# A helical minibinder on ribosomal protein bS6

## The starting interface

The starting design was an 88-residue minibinder that laid its second and third helices across the β-sheet of small ribosomal subunit protein bS6 from Verrucomicrobiota.

Target sequence: MKRKYEGLIVLDTRGKEDTVDTIVSKIGRDMELEGARLEQIDHLGKRKFPYGSKKLTEGYFVNYIIEADTASLKMVEAKLRLSNEVHQQNFFRLEA

Starting design: NWLASLSDGQKRQLARIIDVRIKRGRAEFERIKKIESPRERKRAARALARRLRRILLIILRAGSPLFDGVFDMAITLFFEVTELEARS

Here is the predicted structure of the unmutated complex.
Amino acid sequence: MKRKYEGLIVLDTRGKEDTVDTIVSKIGRDMELEGARLEQIDHLGKRKFPYGSKKLTEGYFVNYIIEADTASLKMVEAKLRLSNEVHQQNFFRLEA
Amino acid sequence: NWLASLSDGQKRQLARIIDVRIKRGRAEFERIKKIESPRERKRAARALARRLRRILLIILRAGSPLFDGVFDMAITLFFEVTELEARS
């Protein structure tokens, strides 16, 4: 059964040749390849992390809304764990 | 974006409301850490993380330095809560 999920994703874009938009699109395609339907992407912008709270001093925040069944979501999460661009991922089921 | 249309005074008031919510969330986190059942602890941590995510979205969409202090508190707590959820 497919459900909607909202993923708050933190990207590490430092030193990458690709633009932020290119990286965001690549991550979205990775989700689609794993069986998710990409519904919406909200760019939330770059923010500095509090001193000493993470390895990164800053990250780029993006919110993805996807539709997926449970198996596809697990595959999305596994794919993103392998991504060099993804520092943090947190998916939550959207409630009706 | 209605958040972008708020006056500085309105933004400061919203930041104070958020500050209270994050502080309550931290107190809740301390109680969650004491839950003995891993399943119940995980469920509670995930519920708190969901509420903190909504607060983070408000802060990030507002895009004002007036929220920098509450952002620091919110993101720190959010990472702690999601780490506990994952470990449980």

On binder helix 2, R46, A49, R50 and R53 gathered around target F92, while L60 rested on target L44, R47 and F61. On helix 3, F71, I75 and F79 covered the target surface around F61 and the loop residues F49 and P50, and F78 reached target N90 and F92. Salt bridges tied the binder to target E6, D42, R47 and E95.

Structures and outcomes alike were computed rather than measured, with each effect judged by comparing modelled interfaces. Every variant was built on the best design so far, the incumbent, and compared with it. Swap positions always belong to the binder.

## The sheet around target F92 and F61

If tested, R to D at position 53 with I to R at position 59 should come out far behind the incumbent. Binder R53 had paired with target E6 and lain against F92, and the backbone of I59 had hydrogen-bonded to target R47. The variant could not be placed reliably. Both swaps could bring like charges together, a plausible but unconfirmed cause.

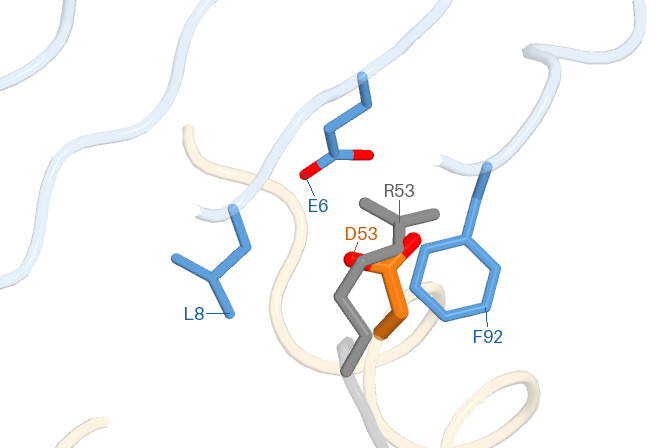
R to D at position 53 near target E6, L8 and F92, with the old side chain gray, the new one orange and target residues blue. Each close-up shows one of several predicted models, with close polar atoms joined by dashes; the discussion ignores those that don't recur across predictions.

The variant with F to N at position 71 and I to V at position 75 lost much of its predicted affinity. Binder F71 had covered target R47 and F61, whereas asparagine only grazed R47 and K48. Valine kept target F49 and F61 but fell short of P50. Smaller side chains probably left this hydrophobic patch underfilled.

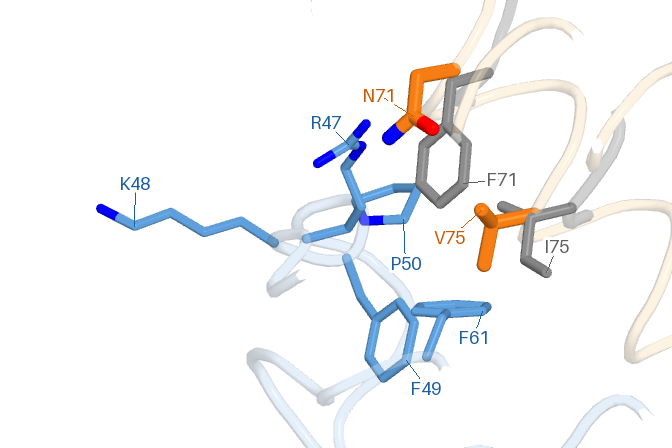
F to N at position 71 and I to V at position 75, beside target R47, F49, P50 and F61.

For R to W at position 50 with G to E at position 63, the predicted outcome was an improvement, and this variant became the incumbent. Tryptophan stayed on target F92 but gave up the arginine's bonds to target E95 and the R93 backbone. Binder position 63, in a loop, merely brushed target R47 before and after. Aromatic packing or a nearby opposite charge may have helped, but the pair did not separate them.

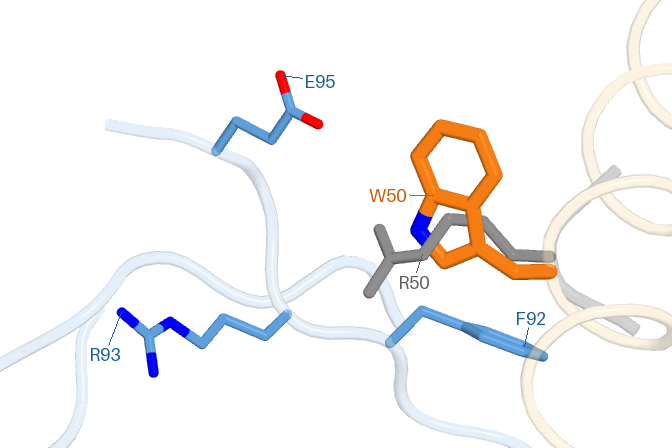
R to W at position 50, with target F92, R93 and E95.

Against the new incumbent, W to L at position 50 with F to S at position 78 was computed to be far worse. Leucine still touched target F92, but serine had no lasting contact where binder F78 had met target N90 and F92. New packing on target L8 apparently could not make up for removing two aromatic side chains.

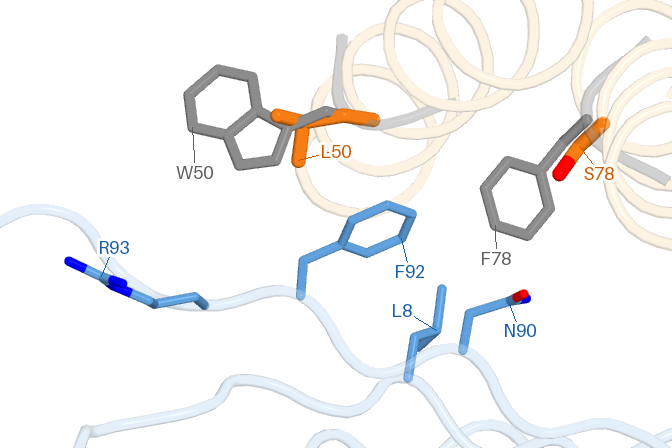
W to L at position 50 and F to S at position 78, with target L8, N90 and F92.

Following R to V at position 53 and R to H at position 61, predicted binding was about unchanged, and the incumbent stayed. Salt bridges to target E6 and D42 disappeared. Instead, valine lay on target L8 and F92, histidine on L44, and binder L56 reached L8. Nonpolar contact seemed able to stand in for those charge pairs.

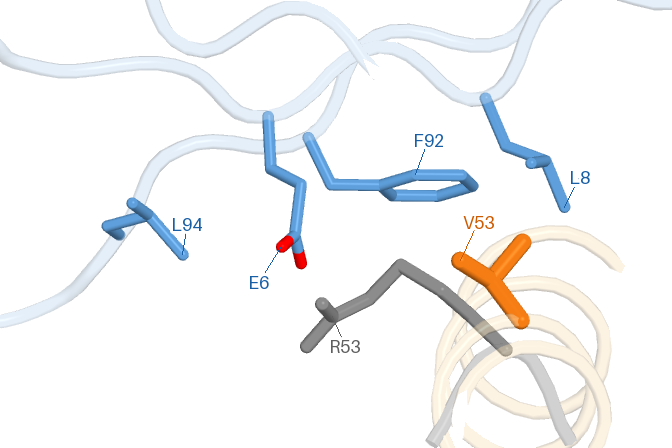
R to V at position 53, with target E6, L8 and F92.

## The middle of the sheet and the flanking loop

Introduced together, L to K at position 57, T to E at position 82 and E to L at position 83 severely compromised predicted affinity. Binder L57 had sat lightly over target E6, L8, L44 and N63. Lysine formed a salt bridge with E6, but the binder shifted and its F78 left target F92. Position 82 remained marginal, and position 83 lost its pairing with target K54.

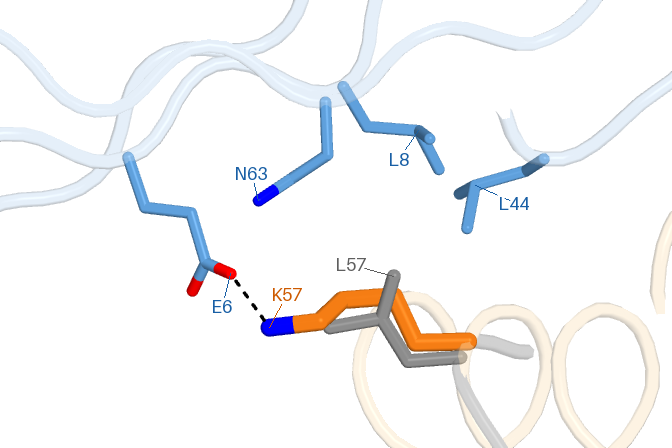
L to K at position 57, with target E6, L8, L44 and N63.

A variant carrying L to Q at position 57, I to K at position 59 and E to K at position 83 would be expected to trail the incumbent badly. Glutamine hydrogen-bonded to target E6, but binder K59 sat close to the like charge of target R47, and K83 held no contact. The binder moved again, pulling its L60 off target R47 and F61. Repulsion may have contributed.

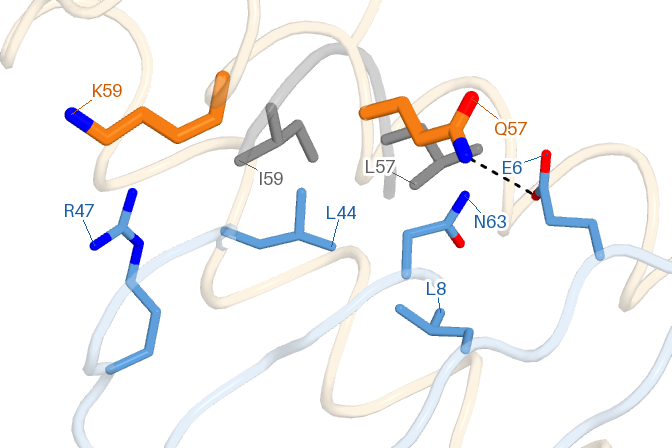
L to Q at position 57 and I to K at position 59, with target E6, L44, R47 and N63.

The variant combining R to T at position 46, L to I at position 57 and I to R at position 75 lost affinity heavily in the prediction. Threonine dropped the hydrogen bond to the target F91 backbone and hardly reached F92, while isoleucine touched as lightly as leucine had. Arginine kept target F49 and F61 but lost P50, and its charge probably suited those rings poorly.

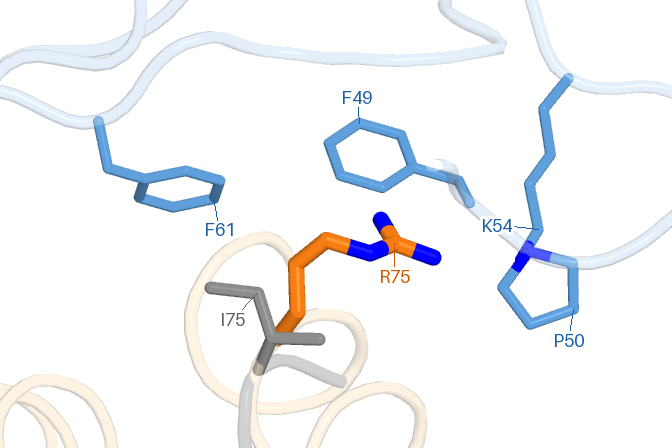
I to R at position 75, with target F49, P50, K54 and F61.

The modelled outcome of W to M at position 50, I to Q at position 59 and F to Y at position 79 was a large loss. Methionine retained target F92, and the backbone bond from position 59 to target R47 survived. Tyrosine kept target Q88 but let go of F49. These modest changes did not fully explain so large a drop.

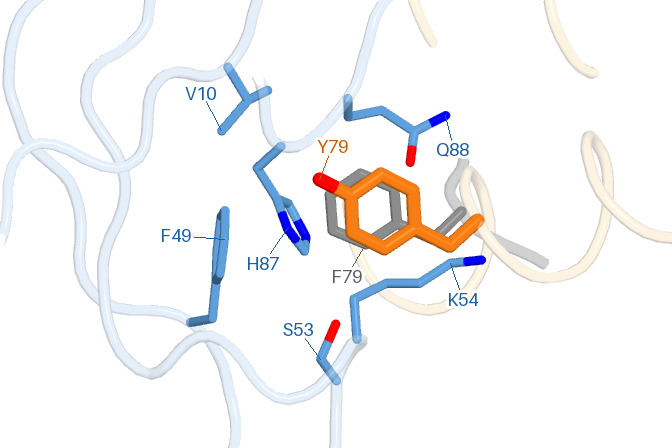
F to Y at position 79, with target V10, F49, K54 and Q88.

Relative to the incumbent, R to N at position 61 with T to W at position 76 was predicted to be worse. Asparagine surrendered the salt bridge to target D42 and only skimmed L44, where histidine had earlier packed. Tryptophan found no stable partner, though threonine had itself scarcely touched target P50. The bridge was apparently lost without compensation.

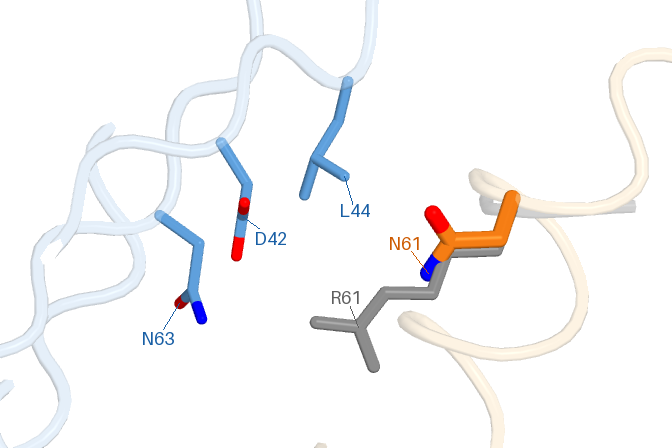
R to N at position 61, with target D42, L44 and N63.

## Helix 2 and its neighbours along the strands

After W to L at position 50 and I to E at position 59, predicted binding was greatly impaired. Binder W50 had rested on target F92 and I59 had bonded to target R47, but the variant had no trustworthy placement to compare. An acid at 59 had fared no better than a base, so repulsion from R47 could not be a general explanation.

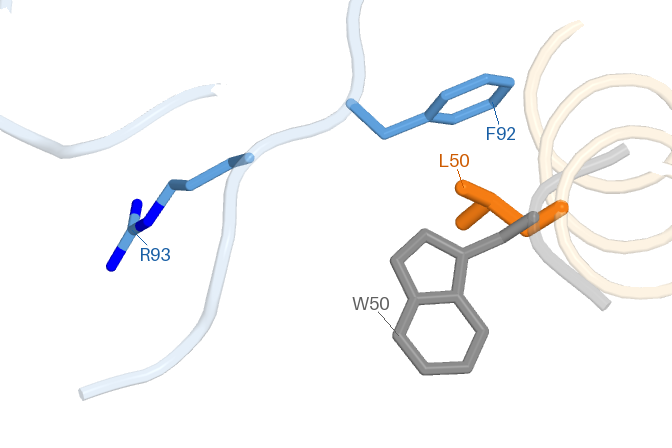
W to L at position 50, with target F92 and R93.

Placed in the binder, R to P at position 53 and E to N at position 63 reduced predicted affinity. Proline touched target N90 and F92 but could not pair with E6, and position 63 still only grazed target R47. Binder A49 and F78 left target F92, and I59 lost its backbone bond. Proline lacks the amide hydrogen that a helix uses, so it may have distorted helix 2.

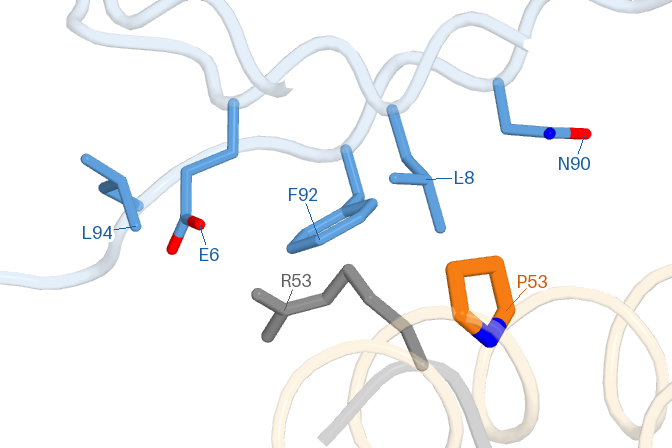
R to P at position 53, with target E6, L8, N90 and F92.

In a test, L to W at position 57 with D to M at position 72 should fall far behind the incumbent. Tryptophan made fuller contact with target L44 and N63 than leucine had, and methionine replaced aspartate on target P50. Binder I75, however, lost P50. The added bulk may have disturbed the seating of the helices.

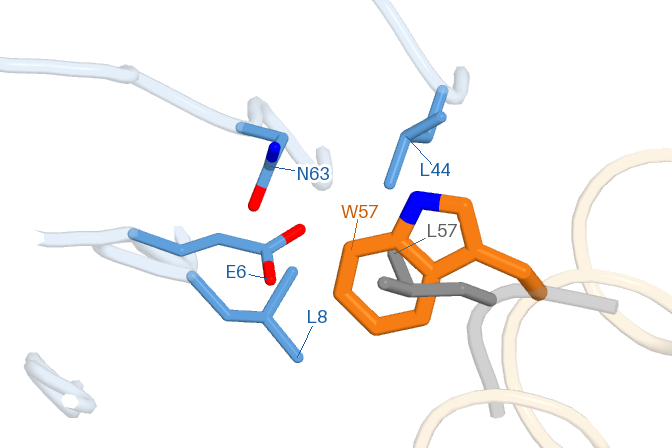
L to W at position 57, with target E6, L8, L44 and N63.

The variant with R to K at position 46, R to Q at position 53 and E to R at position 83 gained predicted affinity and became the incumbent. Lysine kept target F92 without the bond to F91, and R83 lost the pairing with target K54. Glutamine settled on target L8 and F92, while binder R54 took over the bridge to target E6, and binder L56 and L57 packed on target L8 and N63, respectively. Better coverage of the sheet was a plausible cause, though no swap was isolated.

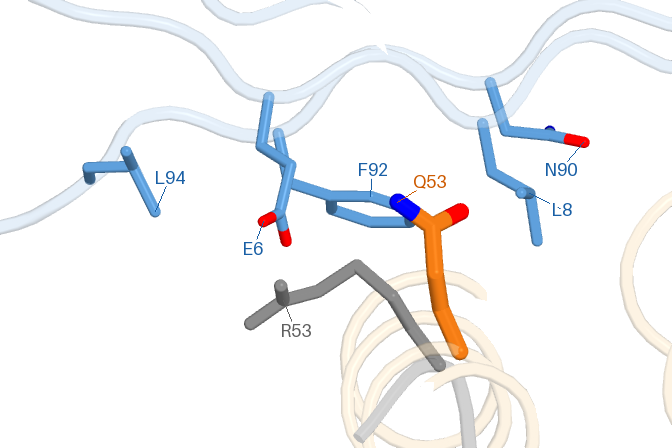
R to Q at position 53, with target E6, L8, N90 and F92.

For Q to R at position 53 with L to W at position 60, the computed result was a steep loss. Arginine regained target E6 but left L8. Tryptophan abandoned target R47 and F61 for D42, H43 and L44, bonding to the L44 backbone, and binder F71 also lost target F61. Since earlier incumbents had carried R53, the oversized tryptophan was the likelier culprit.

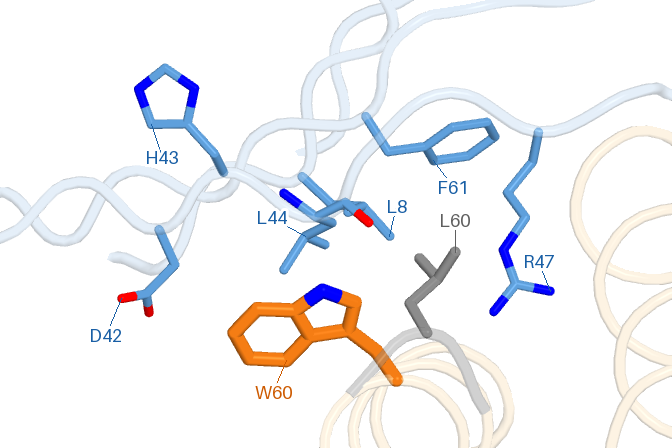
L to W at position 60, with target D42, H43, L44, R47 and F61.

Compared with the incumbent, K to R at position 46 with W to R at position 50 was predicted to be better, and it was carried forward. Both restored arginines stayed on target F92 and added hydrogen bonds to the target backbone, R46 at F91 and R50 at R93. Binder L60 also reached target L8, while binder R54 released target E6. This reversal suggested that tryptophan had not been essential to the earlier gain.

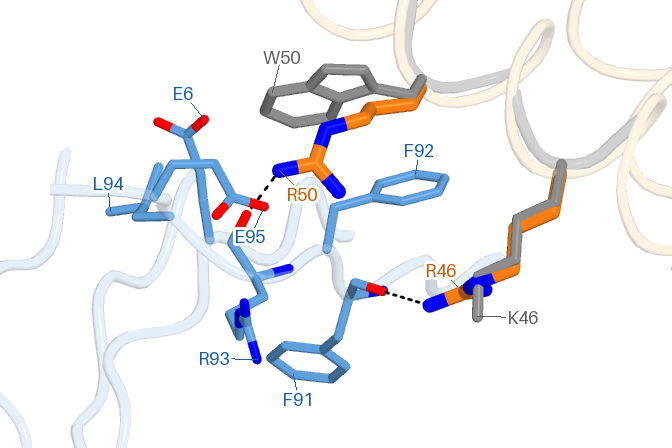
K to R at position 46 and W to R at position 50, with target F91, F92 and R93.

## The hydrophobic patch from target L44 to F49

With A to P at position 49, F to H at position 71 and F to L at position 79, the complex showed sharply impaired binding in the model. Proline lost alanine's faint touch on target F92, and binder R46 detached from target F91 and F92, perhaps through helix distortion. Histidine kept target R47 but not F61, and leucine kept target F49 but not Q88.

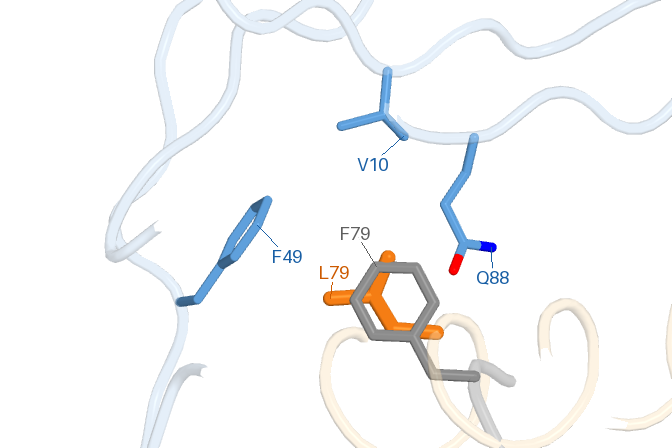
F to L at position 79, with target V10, F49 and Q88.

Introducing R to L at position 46, I to Y at position 75 and T to M at position 76 gave a much lower predicted affinity. Leucine retained target F92 but could not bond to F91. Tyrosine kept isoleucine's partners and hydrogen-bonded to target Q88, and methionine packed on target P50. Yet binder F79 lost target F49 and Q88, suggesting that the larger ring crowded out its neighbour.

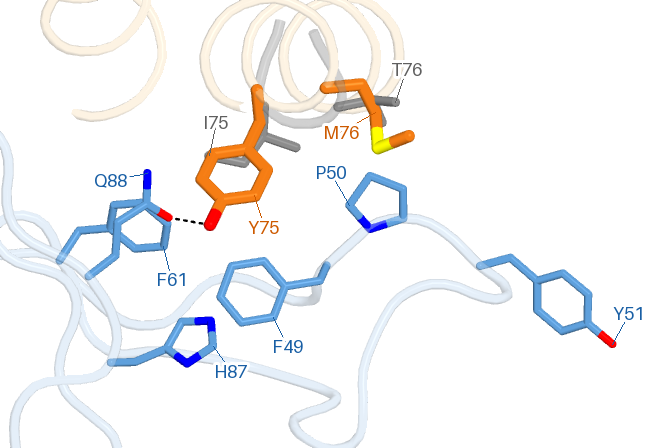
I to Y at position 75 and T to M at position 76, with target F49, P50, F61 and Q88.

If made, L to N at position 60 with R to S at position 61 should finish far behind the incumbent. Binder L60 had spanned target L8, L44, R47 and F61, and R61 had paired with target D42. No dependable placement emerged for the variant. Other swaps at 61 had cost less, pointing tentatively to the loss of the central leucine.

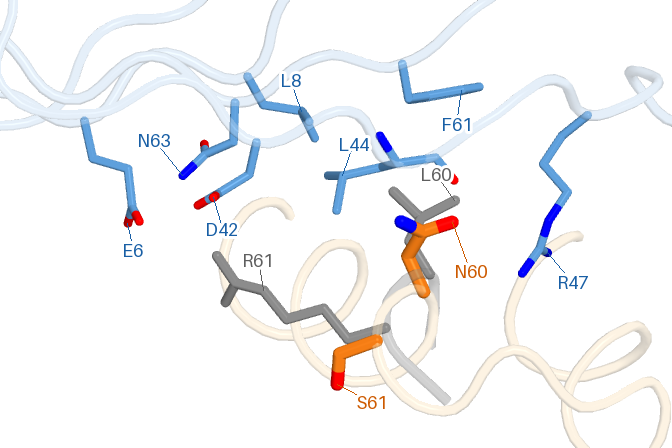
L to N at position 60 and R to S at position 61, laid onto the earlier design's pose beside target L8, D42, L44, R47 and F61.

## What the target wants from a binder

The best design was the one with the restored arginines. Its interface was modelled confidently, and its predicted binding was far better than the start's. The net changes were R to Q at position 53, G to E at position 63 and E to R at position 83.

Final design: NWLASLSDGQKRQLARIIDVRIKRGRAEFERIKKIESPRERKRAARALARRLQRILLIILRAESPLFDGVFDMAITLFFEVTRLEARS

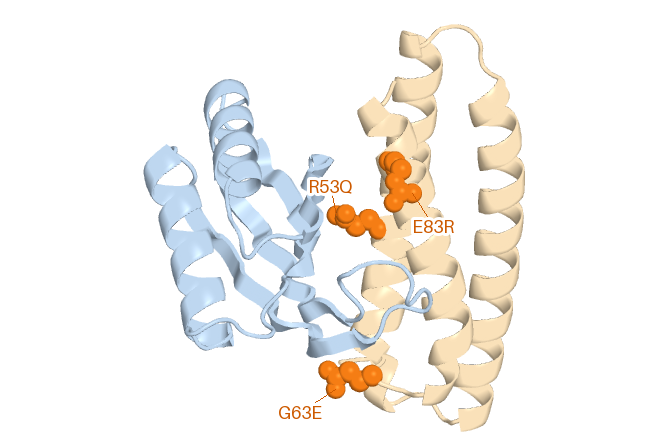
The whole final complex, with the target pale blue, the binder pale orange and side chains that differ from the start as orange spheres.

The predictions favored a closely fitted hydrophobic centre: binder L60 across target L8, L44, R47 and F61, with F71, I75 and F79 extending the cover to target F49 and P50, and F78 on target N90. Variants that changed these residues, or the neighbouring L57 and I59, all fared much worse, although always with accompanying swaps.

Around target F92, the predictions favored arginines at binder positions 46 and 50, long enough to lie on the ring and bond to the backbone on either side. An uncharged side chain reaching target L8 suited position 53, with glutamine preferred. At position 61, arginine pairing with target D42 or histidine packing on L44 was acceptable. Binder E63 and R83 belonged to the best design, but their contacts did not explain a benefit, and R83 even sat near the like charge of target K54.

The predictions argued against proline in helix 2, against small polar or charged residues in the hydrophobic centre, and against extra bulk at positions 57, 60 and 75, even where it brought a new contact.